Nanobody substitutions against the toxin RelE

The target was RelE, the toxin of a bacterial addiction module. Its site combined strands bearing aliphatic and aromatic side chains with neighbouring helices rich in charged residues.

Target sequence: MRIVNRQITDQAKRKYTDCKKSINCWITECEKVIWNTTQDIKNKYRTASFLHNNIVIFNIKGNTYRLVIKVAYKNKTVYIIWFGTHEDYQKKDWEKADKGATDE

Starting nanobody: QVQLQESGGGLVQAGGSLRLSCAASGTIVSNVGMGWYRQAPGKERELVAGIYLFNVKAYADSVKSRFTISRDNAKNTVYLQMNSLKPEDTAVYYCAAEVGYVGTPDYWGQGTQVTVSS

Predicted complex (target, then binder):
Amino acid sequence: MRIVNRQITDQAKRKYTDCKKSINCWITECEKVIWNTTQDIKNKYRTASFLHNNIVIFNIKGNTYRLVIKVAYKNKTVYIIWFGTHEDYQKKDWEKADKGATDE
Amino acid sequence: QVQLQESGGGLVQAGGSLRLSCAASGTIVSNVGMGWYRQAPGKERELVAGIYLFNVKAYADSVKSRFTISRDNAKNTVYLQMNSLKPEDTAVYYCAAEVGYVGTPDYWGQGTQVTVSS
Repeated sequence: MRIVNRQITDQAKRKYTDCKKSINCWITECEKVIWNTTQDIKNKYRTASFLHNNIVIFNIKGNTYRLVIKVAYKNKTVYIIWFGTHEDYQKKDWEKADKGATDE
Repeated sequence: QVQLQESGGGLVQAGGSLRLSCAASGTIVSNVGMGWYRQAPGKERELVAGIYLFNVKAYADSVKSRFTISRDNAKNTVYLQMNSLKPEDTAVYYCAAEVGYVGTPDYWGQGTQVTVSS
């Protein structure tokens, strides 16, 4: 997959130095493969969460960190959205669509 | 230097509406995670709403369907539309920015008081 918004993972490696190897491992694996469906991701990343609008949540360094992405399957592209600790992730309800937006 | 200026707070009766505005300078609101937080007396500051890349939005369960976060890129401003206000919504509301979309907010506004009377 092509990865866009790499500045977010670069910032994450600077802020959370203990996740650097785990982020680099995820980046390397993501760049080596093409995901055509959610099942392709789930086969490798069994604990990944799948939300509306092709948003996917990965566990990074066990359960310590969360990586939020958007997948464009047709364009074979991953957009980095957000990175943070498990605690910071839990404070956000990412599954709720806002009332003013229509998902489709 | 990122600066955030909230406006639109005030006193409102239960069931009423308010619209909060957050004018940003030193950053572009579409390039950072923007959010609204609130803090009631004796409570921790809590997320109310956030807006991220691709218009990905997040809300606290307590405000879902009543509050709407949005942004106007031309005015470099983020809004919180607050409908069906309840006394439990009384708090200081803070605009916040997550530079780099990593972790928690790095920059905070001064806050604006919202008071909902019964």

All structures and binding effects described here were predicted by computation, and none was measured. Numbering runs sequentially along each chain, not by an antibody scheme. Substitutions were always in the nanobody, and the residues they contacted were RelE's. Each step was compared with the parent, the best design up to then.

Step 1 was Glu98→Ile + Gly100→Pro + Gly103→Val, all in CDR3. Glu98 hydrogen-bonded to RelE Trp82 and formed a salt bridge with Lys92, Gly100 grazed Ile8, and the Gly103 backbone bonded to Trp82 and Phe83. The variant scored below the parent and could not be placed reliably. Isoleucine cannot make glutamate's polar contacts, and replacing two glycines may have strained the loop.

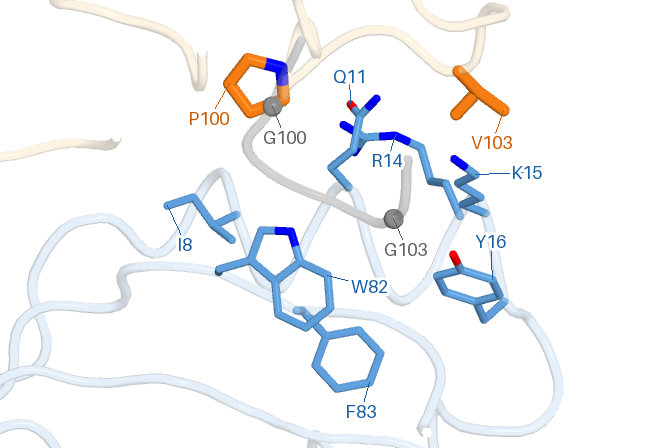
Gly103→Val and Gly100→Pro overlaid on the parent's pose near RelE Ile8, Trp82 and Phe83, with old side chains gray, new ones orange and target residues blue. The close-ups each come from a single predicted structure, whose polar contacts are dashed; the text follows the consensus of the predictions, so the two can differ.

Step 2 combined Lys57→His + Ala58→Asn in CDR2 with Gly103→Phe. Lys57 formed a salt bridge with RelE Asp98, Ala58 brushed Lys92 and Asp93, and Gly103 lay against Trp82 and Phe83. This design ranked lower, with an uncertain binding mode. Losing the positive charge or crowding the close backbone approach could have been responsible.

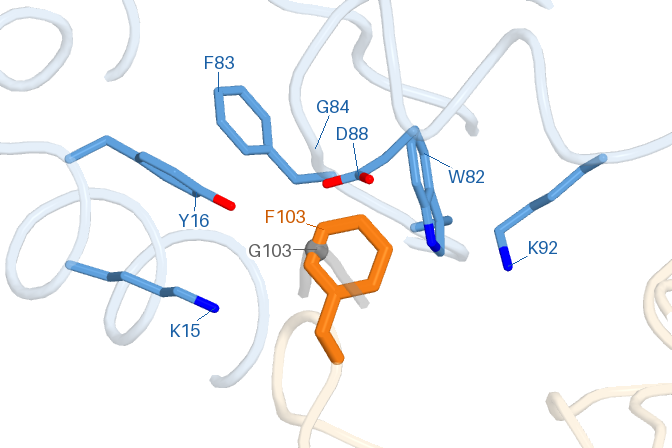
Gly103→Phe near RelE Trp82, Phe83 and Asp88.

Step 3 was Tyr101→Leu + Val102→Thr + Thr104→Gln in CDR3. Tyr101 rested on RelE Ile8 and Trp82 and paired with the Phe83 backbone. Val102 touched Ile8, Gln11, Ala12, Lys15 and Tyr16, and Thr104 met Asp88. The variant scored above the parent and replaced it. Leu101 kept the tyrosine's contacts, suggesting that a ring was unnecessary. Thr102 packed on just Gln11 and Ala12, but its backbone now bonded to Tyr16 as well as Lys15, which may have helped anchor the loop. Gln104 made only glancing contact, and Gly103 lost its bond to Trp82.

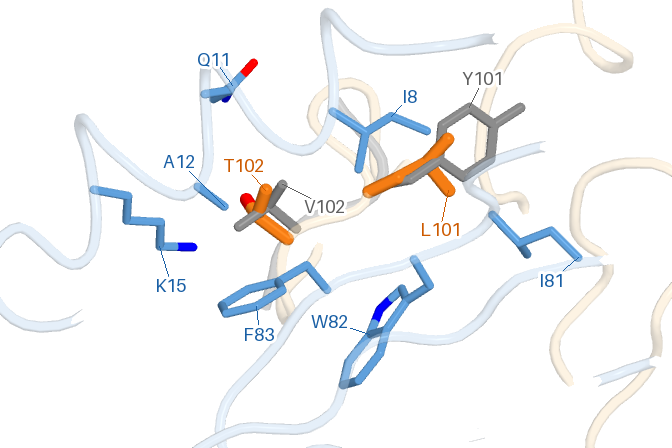
Val102→Thr and Tyr101→Leu near RelE Ile8, Gln11, Ala12 and Trp82.

Step 4 introduced Asn55→Leu + Gly103→Ser + Gln104→Tyr. Asn55, in CDR2, skimmed RelE's acidic tail, Gly103 paired with the Phe83 backbone, and Gln104 grazed Lys15 and Asp88. The result ranked far lower, and no dependable complex emerged. Even serine may have been too large at 103, although the other two substitutions also put greasier groups beside charges.

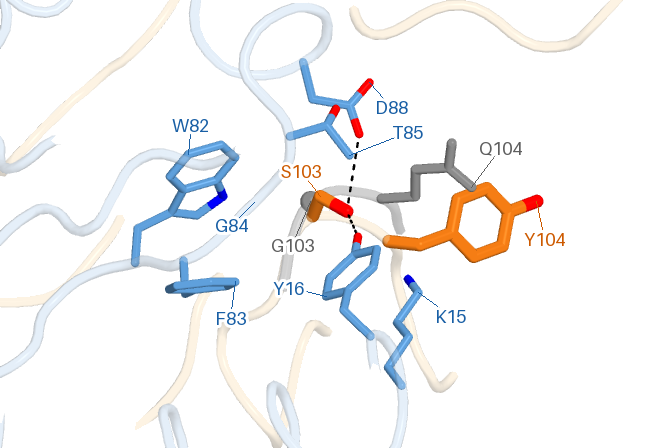
Gly103→Ser and Gln104→Tyr near RelE Lys15, Phe83 and Asp88.

Step 5 tried Phe54→Trp + Gly100→Glu + Thr102→Arg. Phe54, in CDR2, lay on RelE Lys70, Tyr79 and Ile81. Gly100 brushed Ile8 and Gln11, and Thr102 sat against Gln11 and Ala12. The design scored far below the parent, its placement unresolved. All three side chains grew, and arginine may also have been repelled by nearby RelE Lys15.

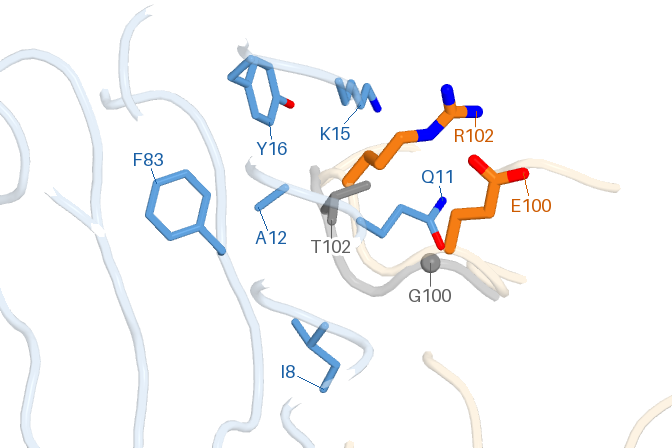
Thr102→Arg and Gly100→Glu overlaid on the parent's pose near RelE Gln11, Ala12 and Lys15.

Step 6 was Phe54→Tyr + Tyr59→Thr + Gly103→Phe. Tyr59, in CDR2, paired with the backbone of RelE Asp93 and leaned on Lys96, while Phe54 covered Lys70, Tyr79 and Ile81 and Gly103 bonded to Phe83. It ranked far lower and lacked a trustworthy pose. Bulk at 103 was again a suspect, as was the lost ring at 59.

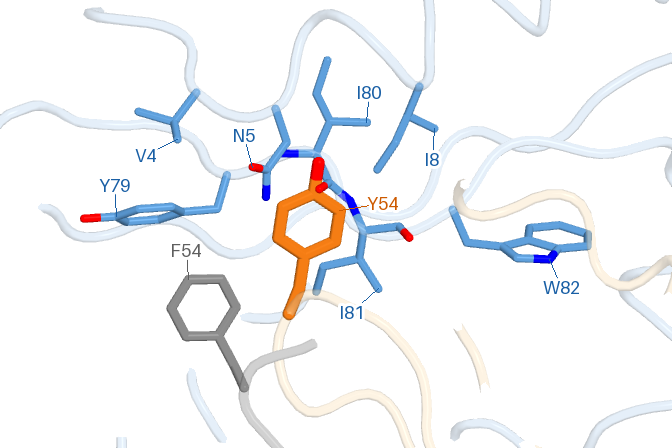
Phe54→Tyr overlaid on the parent's pose near RelE Asn5, Tyr79 and Ile81.

Step 7 made Asn55→Tyr + Lys57→Asn + Leu101→Tyr. Asn55 and Lys57 only skirted RelE's C-terminal region, whereas Leu101 packed on Ile8 and Trp82. The variant scored far below the parent, with no clear binding mode. Tyrosine at 101 had been accommodated in the starting design and the other two residues were peripheral, so the contacts did not explain the size of the drop.

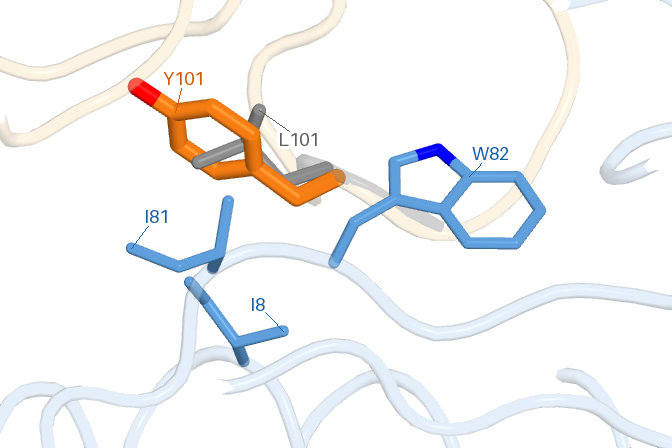
Leu101→Tyr near RelE Ile8, Ile81 and Trp82.

Step 8 changed two CDR2 rings, Tyr52→Phe + Phe54→Ala. Tyr52 lay against RelE Trp82, Lys92 and Trp94, and Phe54 against Lys70, Tyr79 and Ile81. The pair ranked far lower and left the complex uncertain. Alanine presumably left the strand surface uncovered, while phenylalanine lacked a hydroxyl to offer Lys92.

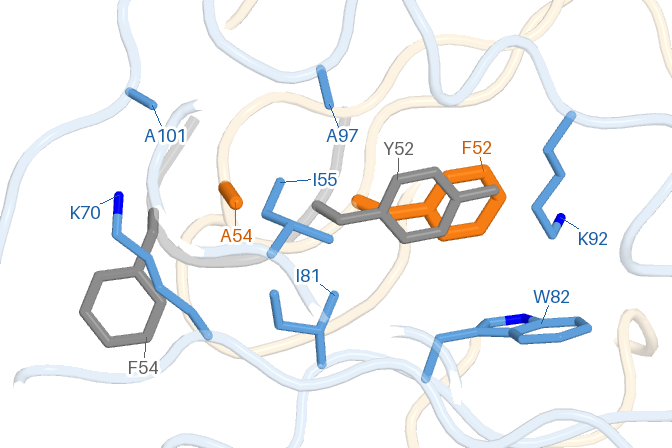
Phe54→Ala and Tyr52→Phe near RelE Lys70, Ile81, Trp82 and Lys92.

Step 9 was Leu53→Thr + Phe54→Ala + Gly103→Ile. Leu53 and Phe54 both touched RelE Ile81, and Gly103 paired with Phe83. Scoring far below the parent, the variant could not be positioned with confidence. It removed hydrophobic surface from CDR2 and added a branched side chain to CDR3, and either could have hurt.

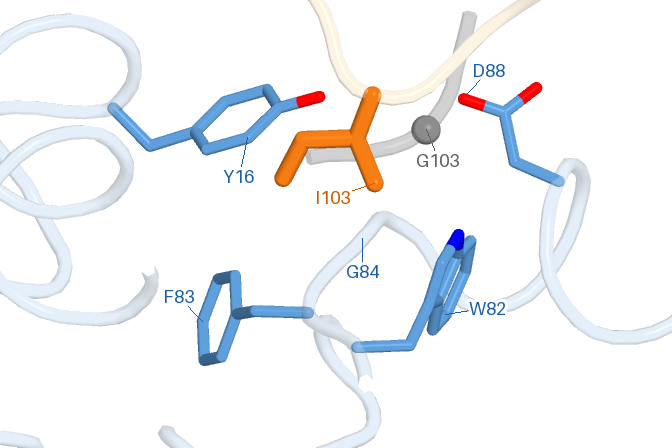
Gly103→Ile near RelE Trp82, Phe83 and Gly84.

Step 10 applied Phe54→Tyr + Val56→Ile + Leu101→Val. Phe54 occupied its patch around RelE Tyr79, Val56 in CDR2 touched Ile55 and Trp94, and Leu101 touched Ile8 and Trp82. These conservative substitutions ranked far lower and gave no reliable pose. Valine may have been too short at 101, or the hydroxyl unwelcome at 54, but the three effects were inseparable.

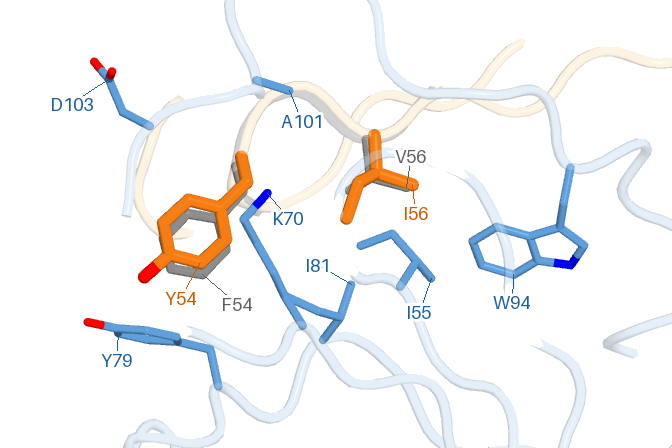
Phe54→Tyr and Val56→Ile near RelE Ile55, Tyr79, Ile81 and Trp94.

Step 11 paired Ala58→Pro + Leu101→Phe. Ala58 now rested on RelE Lys92, and Leu101 on Ile8 and Trp82. The design scored far below the parent, and its orientation was doubtful. Since a ring had fitted at 101 before, proline distorting the CDR2 backbone was a plausible cause.

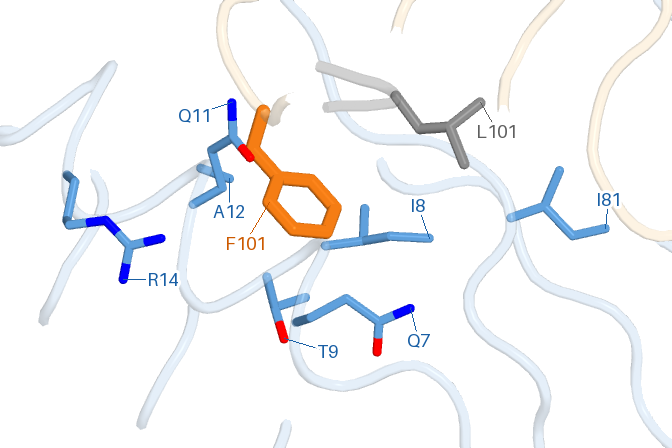
Leu101→Phe overlaid on the parent's pose near RelE Ile8, Gln11 and Ile81.

Step 12 was Phe54→Met + Tyr59→Arg + Leu101→Ile. The old side chains lay on RelE's Lys70, Tyr79 and Ile81 patch, on Lys96, and on Ile8 and Trp82, respectively. The variant ranked lower. Met54 still covered Tyr79 and Ile81 but met Lys70 through a backbone hydrogen bond. Arg59 traded packing on Lys96 for a salt bridge with Glu95, and Ile101 kept leucine's contacts. The new polar contacts apparently did not repay the loss of two rings.

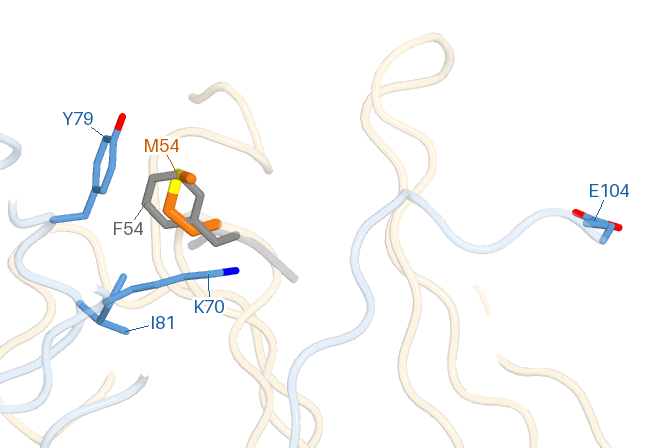
Phe54→Met near RelE Lys70, Tyr79 and Ile81.

Step 13 introduced Leu53→Pro + Ala58→Ser + Gly100→Asn. Leu53 packed on RelE Ile81, Ala58 on Lys92, and Gly100 grazed Ile8 and Gln11. This combination ranked higher and became the parent. Ser58 hydrogen-bonded to the Lys92 backbone and touched Trp94, Asn100 settled on Gln11, and Pro53 only brushed Ile81. The binder's Tyr52 lost its packing on Trp82 but bonded to Lys92, and its framework Asp61 was no longer near the like-charged RelE Asp93. A better polar fit around Lys92 may have driven the gain.

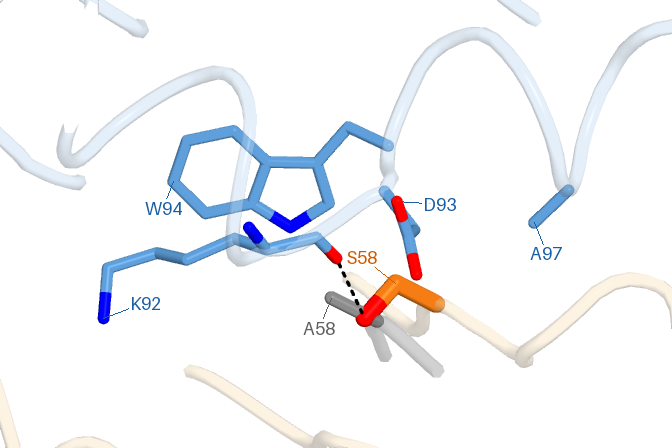
Ala58→Ser near RelE Lys92, Asp93 and Trp94.

Step 14 was Val56→Ile + Lys57→Arg. In this parent, Val56 packed only on RelE Ile55, and Lys57 grazed Trp94. The variant scored far above the parent and was carried forward. Ile56 reached Ile55, Ile81 and Trp94 together, while Arg57 remained marginal and framework Leu47 lost contact with RelE Lys92. The extra carbon probably filled a hydrophobic gap, though it was not tested alone. The same substitution had been part of step 10, where its companions or the different parent may have masked a benefit.

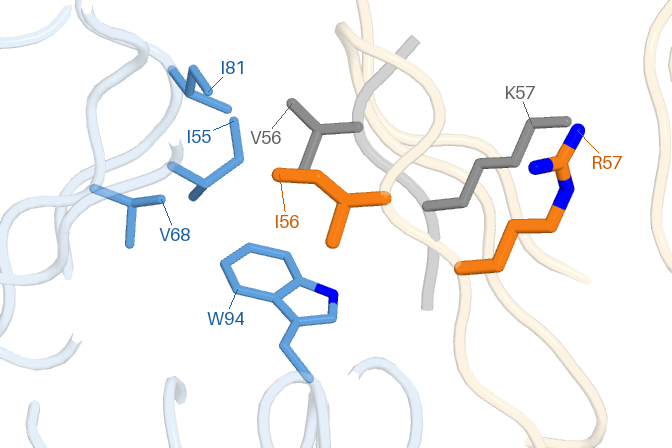
Val56→Ile and Lys57→Arg near RelE Ile55, Val68, Ile81 and Trp94.

Step 15 tried Tyr52→Val + Phe54→Tyr + Asn100→His. Tyr52 bonded to RelE Lys92 and packed on it and Trp94, Phe54 held its usual patch, and Asn100 touched Gln11. The design ranked far lower. Tyr54 kept its packing and added a hydrogen bond to Asn5, and His100 still met Gln11. Val52 touched Ile81 and Trp94 but not Lys92, and the backbone bond that Gly103 by then made to Lys92 also vanished. A looser hold on that lysine was a likely cause.

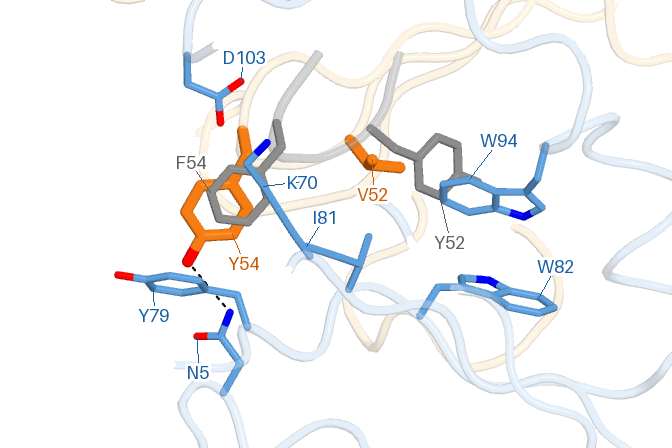
Phe54→Tyr and Tyr52→Val near RelE Asn5, Tyr79, Ile81 and Trp94.

Step 16 was Pro53→Leu + Leu101→Gly. Pro53 brushed RelE Ile81, and Leu101 packed on Ile8 and Trp82 and paired with Phe83. The result scored far below the parent. Leu53 regained packing on Ile81, but Gly101 scarcely reached RelE. Ser58 and Gly103 lost their bonds to Lys92, although Gly103 paired with Phe83 again and framework Lys64 gained a salt bridge with RelE Asp93. Removing the hydrophobic anchor at 101 probably outweighed those gains.

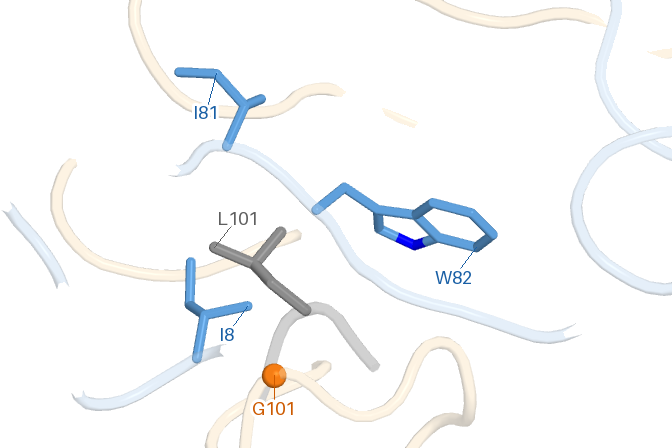
Leu101→Gly near RelE Ile8, Ile81 and Trp82.

Step 17 combined Tyr52→Leu + Arg57→Gly + Leu101→His. Tyr52 held RelE Lys92 and Trp94, Arg57 skimmed Trp94 and Ala97, and Leu101 sat on Ile8 and Trp82. It ranked far lower, without a credible pose. Leucine could not supply tyrosine's hydrogen bond, and histidine may have been too polar for its surroundings.

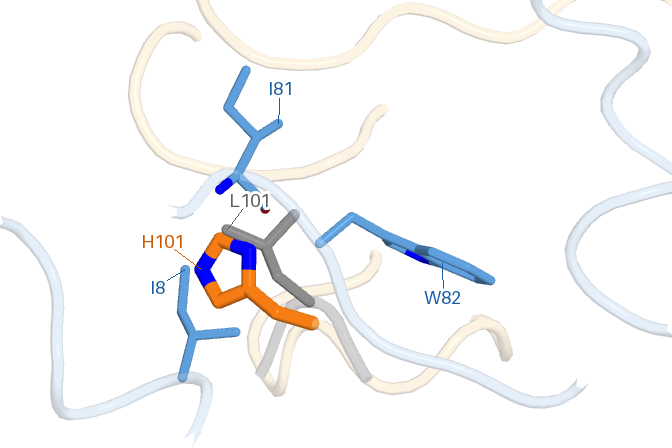
Leu101→His near RelE Ile8, Ile81 and Trp82.

Step 18 was Phe54→Trp + Arg57→Met + Gly103→Pro. Phe54 covered RelE Lys70, Tyr79 and Ile81, Arg57 was peripheral, and the Gly103 backbone bonded to Lys92. The variant scored far below the parent and had no well-defined placement. Tryptophan may have overfilled the patch, and proline would have restricted the CDR3 backbone.

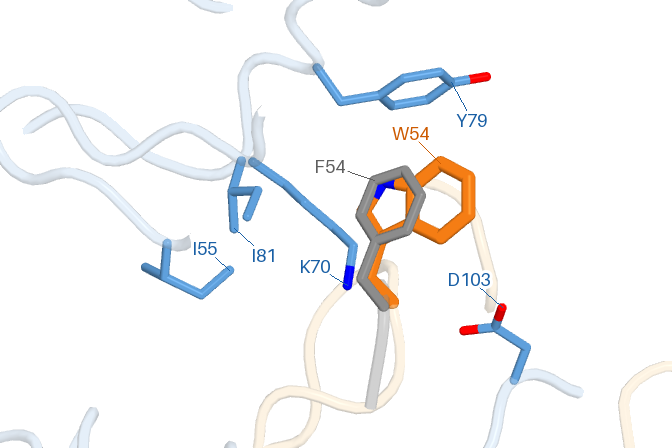
Phe54→Trp near RelE Lys70, Tyr79 and Ile81.

The best design was that of step 14, which ranked far higher than the start and had a confidently predicted interface. It carried Leu53→Pro + Val56→Ile + Lys57→Arg + Ala58→Ser + Gly100→Asn + Tyr101→Leu + Val102→Thr + Thr104→Gln.

Final nanobody: QVQLQESGGGLVQAGGSLRLSCAASGTIVSNVGMGWYRQAPGKERELVAGIYPFNIRSYADSVKSRFTISRDNAKNTVYLQMNSLKPEDTAVYYCAAEVNLTGQPDYWGQGTQVTVSS

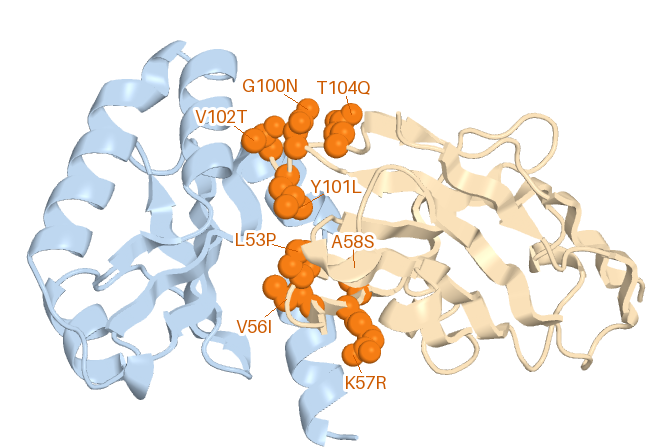
The whole final complex, with RelE pale blue, the nanobody pale orange and side chains that differ from the start as orange spheres.

The predictions favored three well-fitted hydrophobic side chains on the binder: Phe54 on RelE Lys70, Tyr79 and Ile81, Ile56 among Ile55, Ile81 and Trp94, and Leu101 on Ile8 and Trp82, with its backbone paired to Phe83. They also favored surrounding RelE Lys92 with polar partners, namely the Tyr52 and Ser58 hydroxyls, the Gly103 backbone and the Glu98 carboxylate, which also bonded to Trp82. At the edges, the binder's Asn100 and Thr102 met the helix around RelE Gln11, Gln104 bonded to RelE Asp88, and Asp61 formed a salt bridge with RelE Lys96.

Substitutions always came in groups, so the cautions belong to patterns more than to single residues. Every variant that replaced Tyr52, Phe54 or Gly103 ranked lower, as did every departure from leucine at 101. The predictions argued against adding any side chain at 103, resizing the ring at 54, or giving up hydrophobic packing and the hold on RelE Lys92 for new polar contacts at the rim.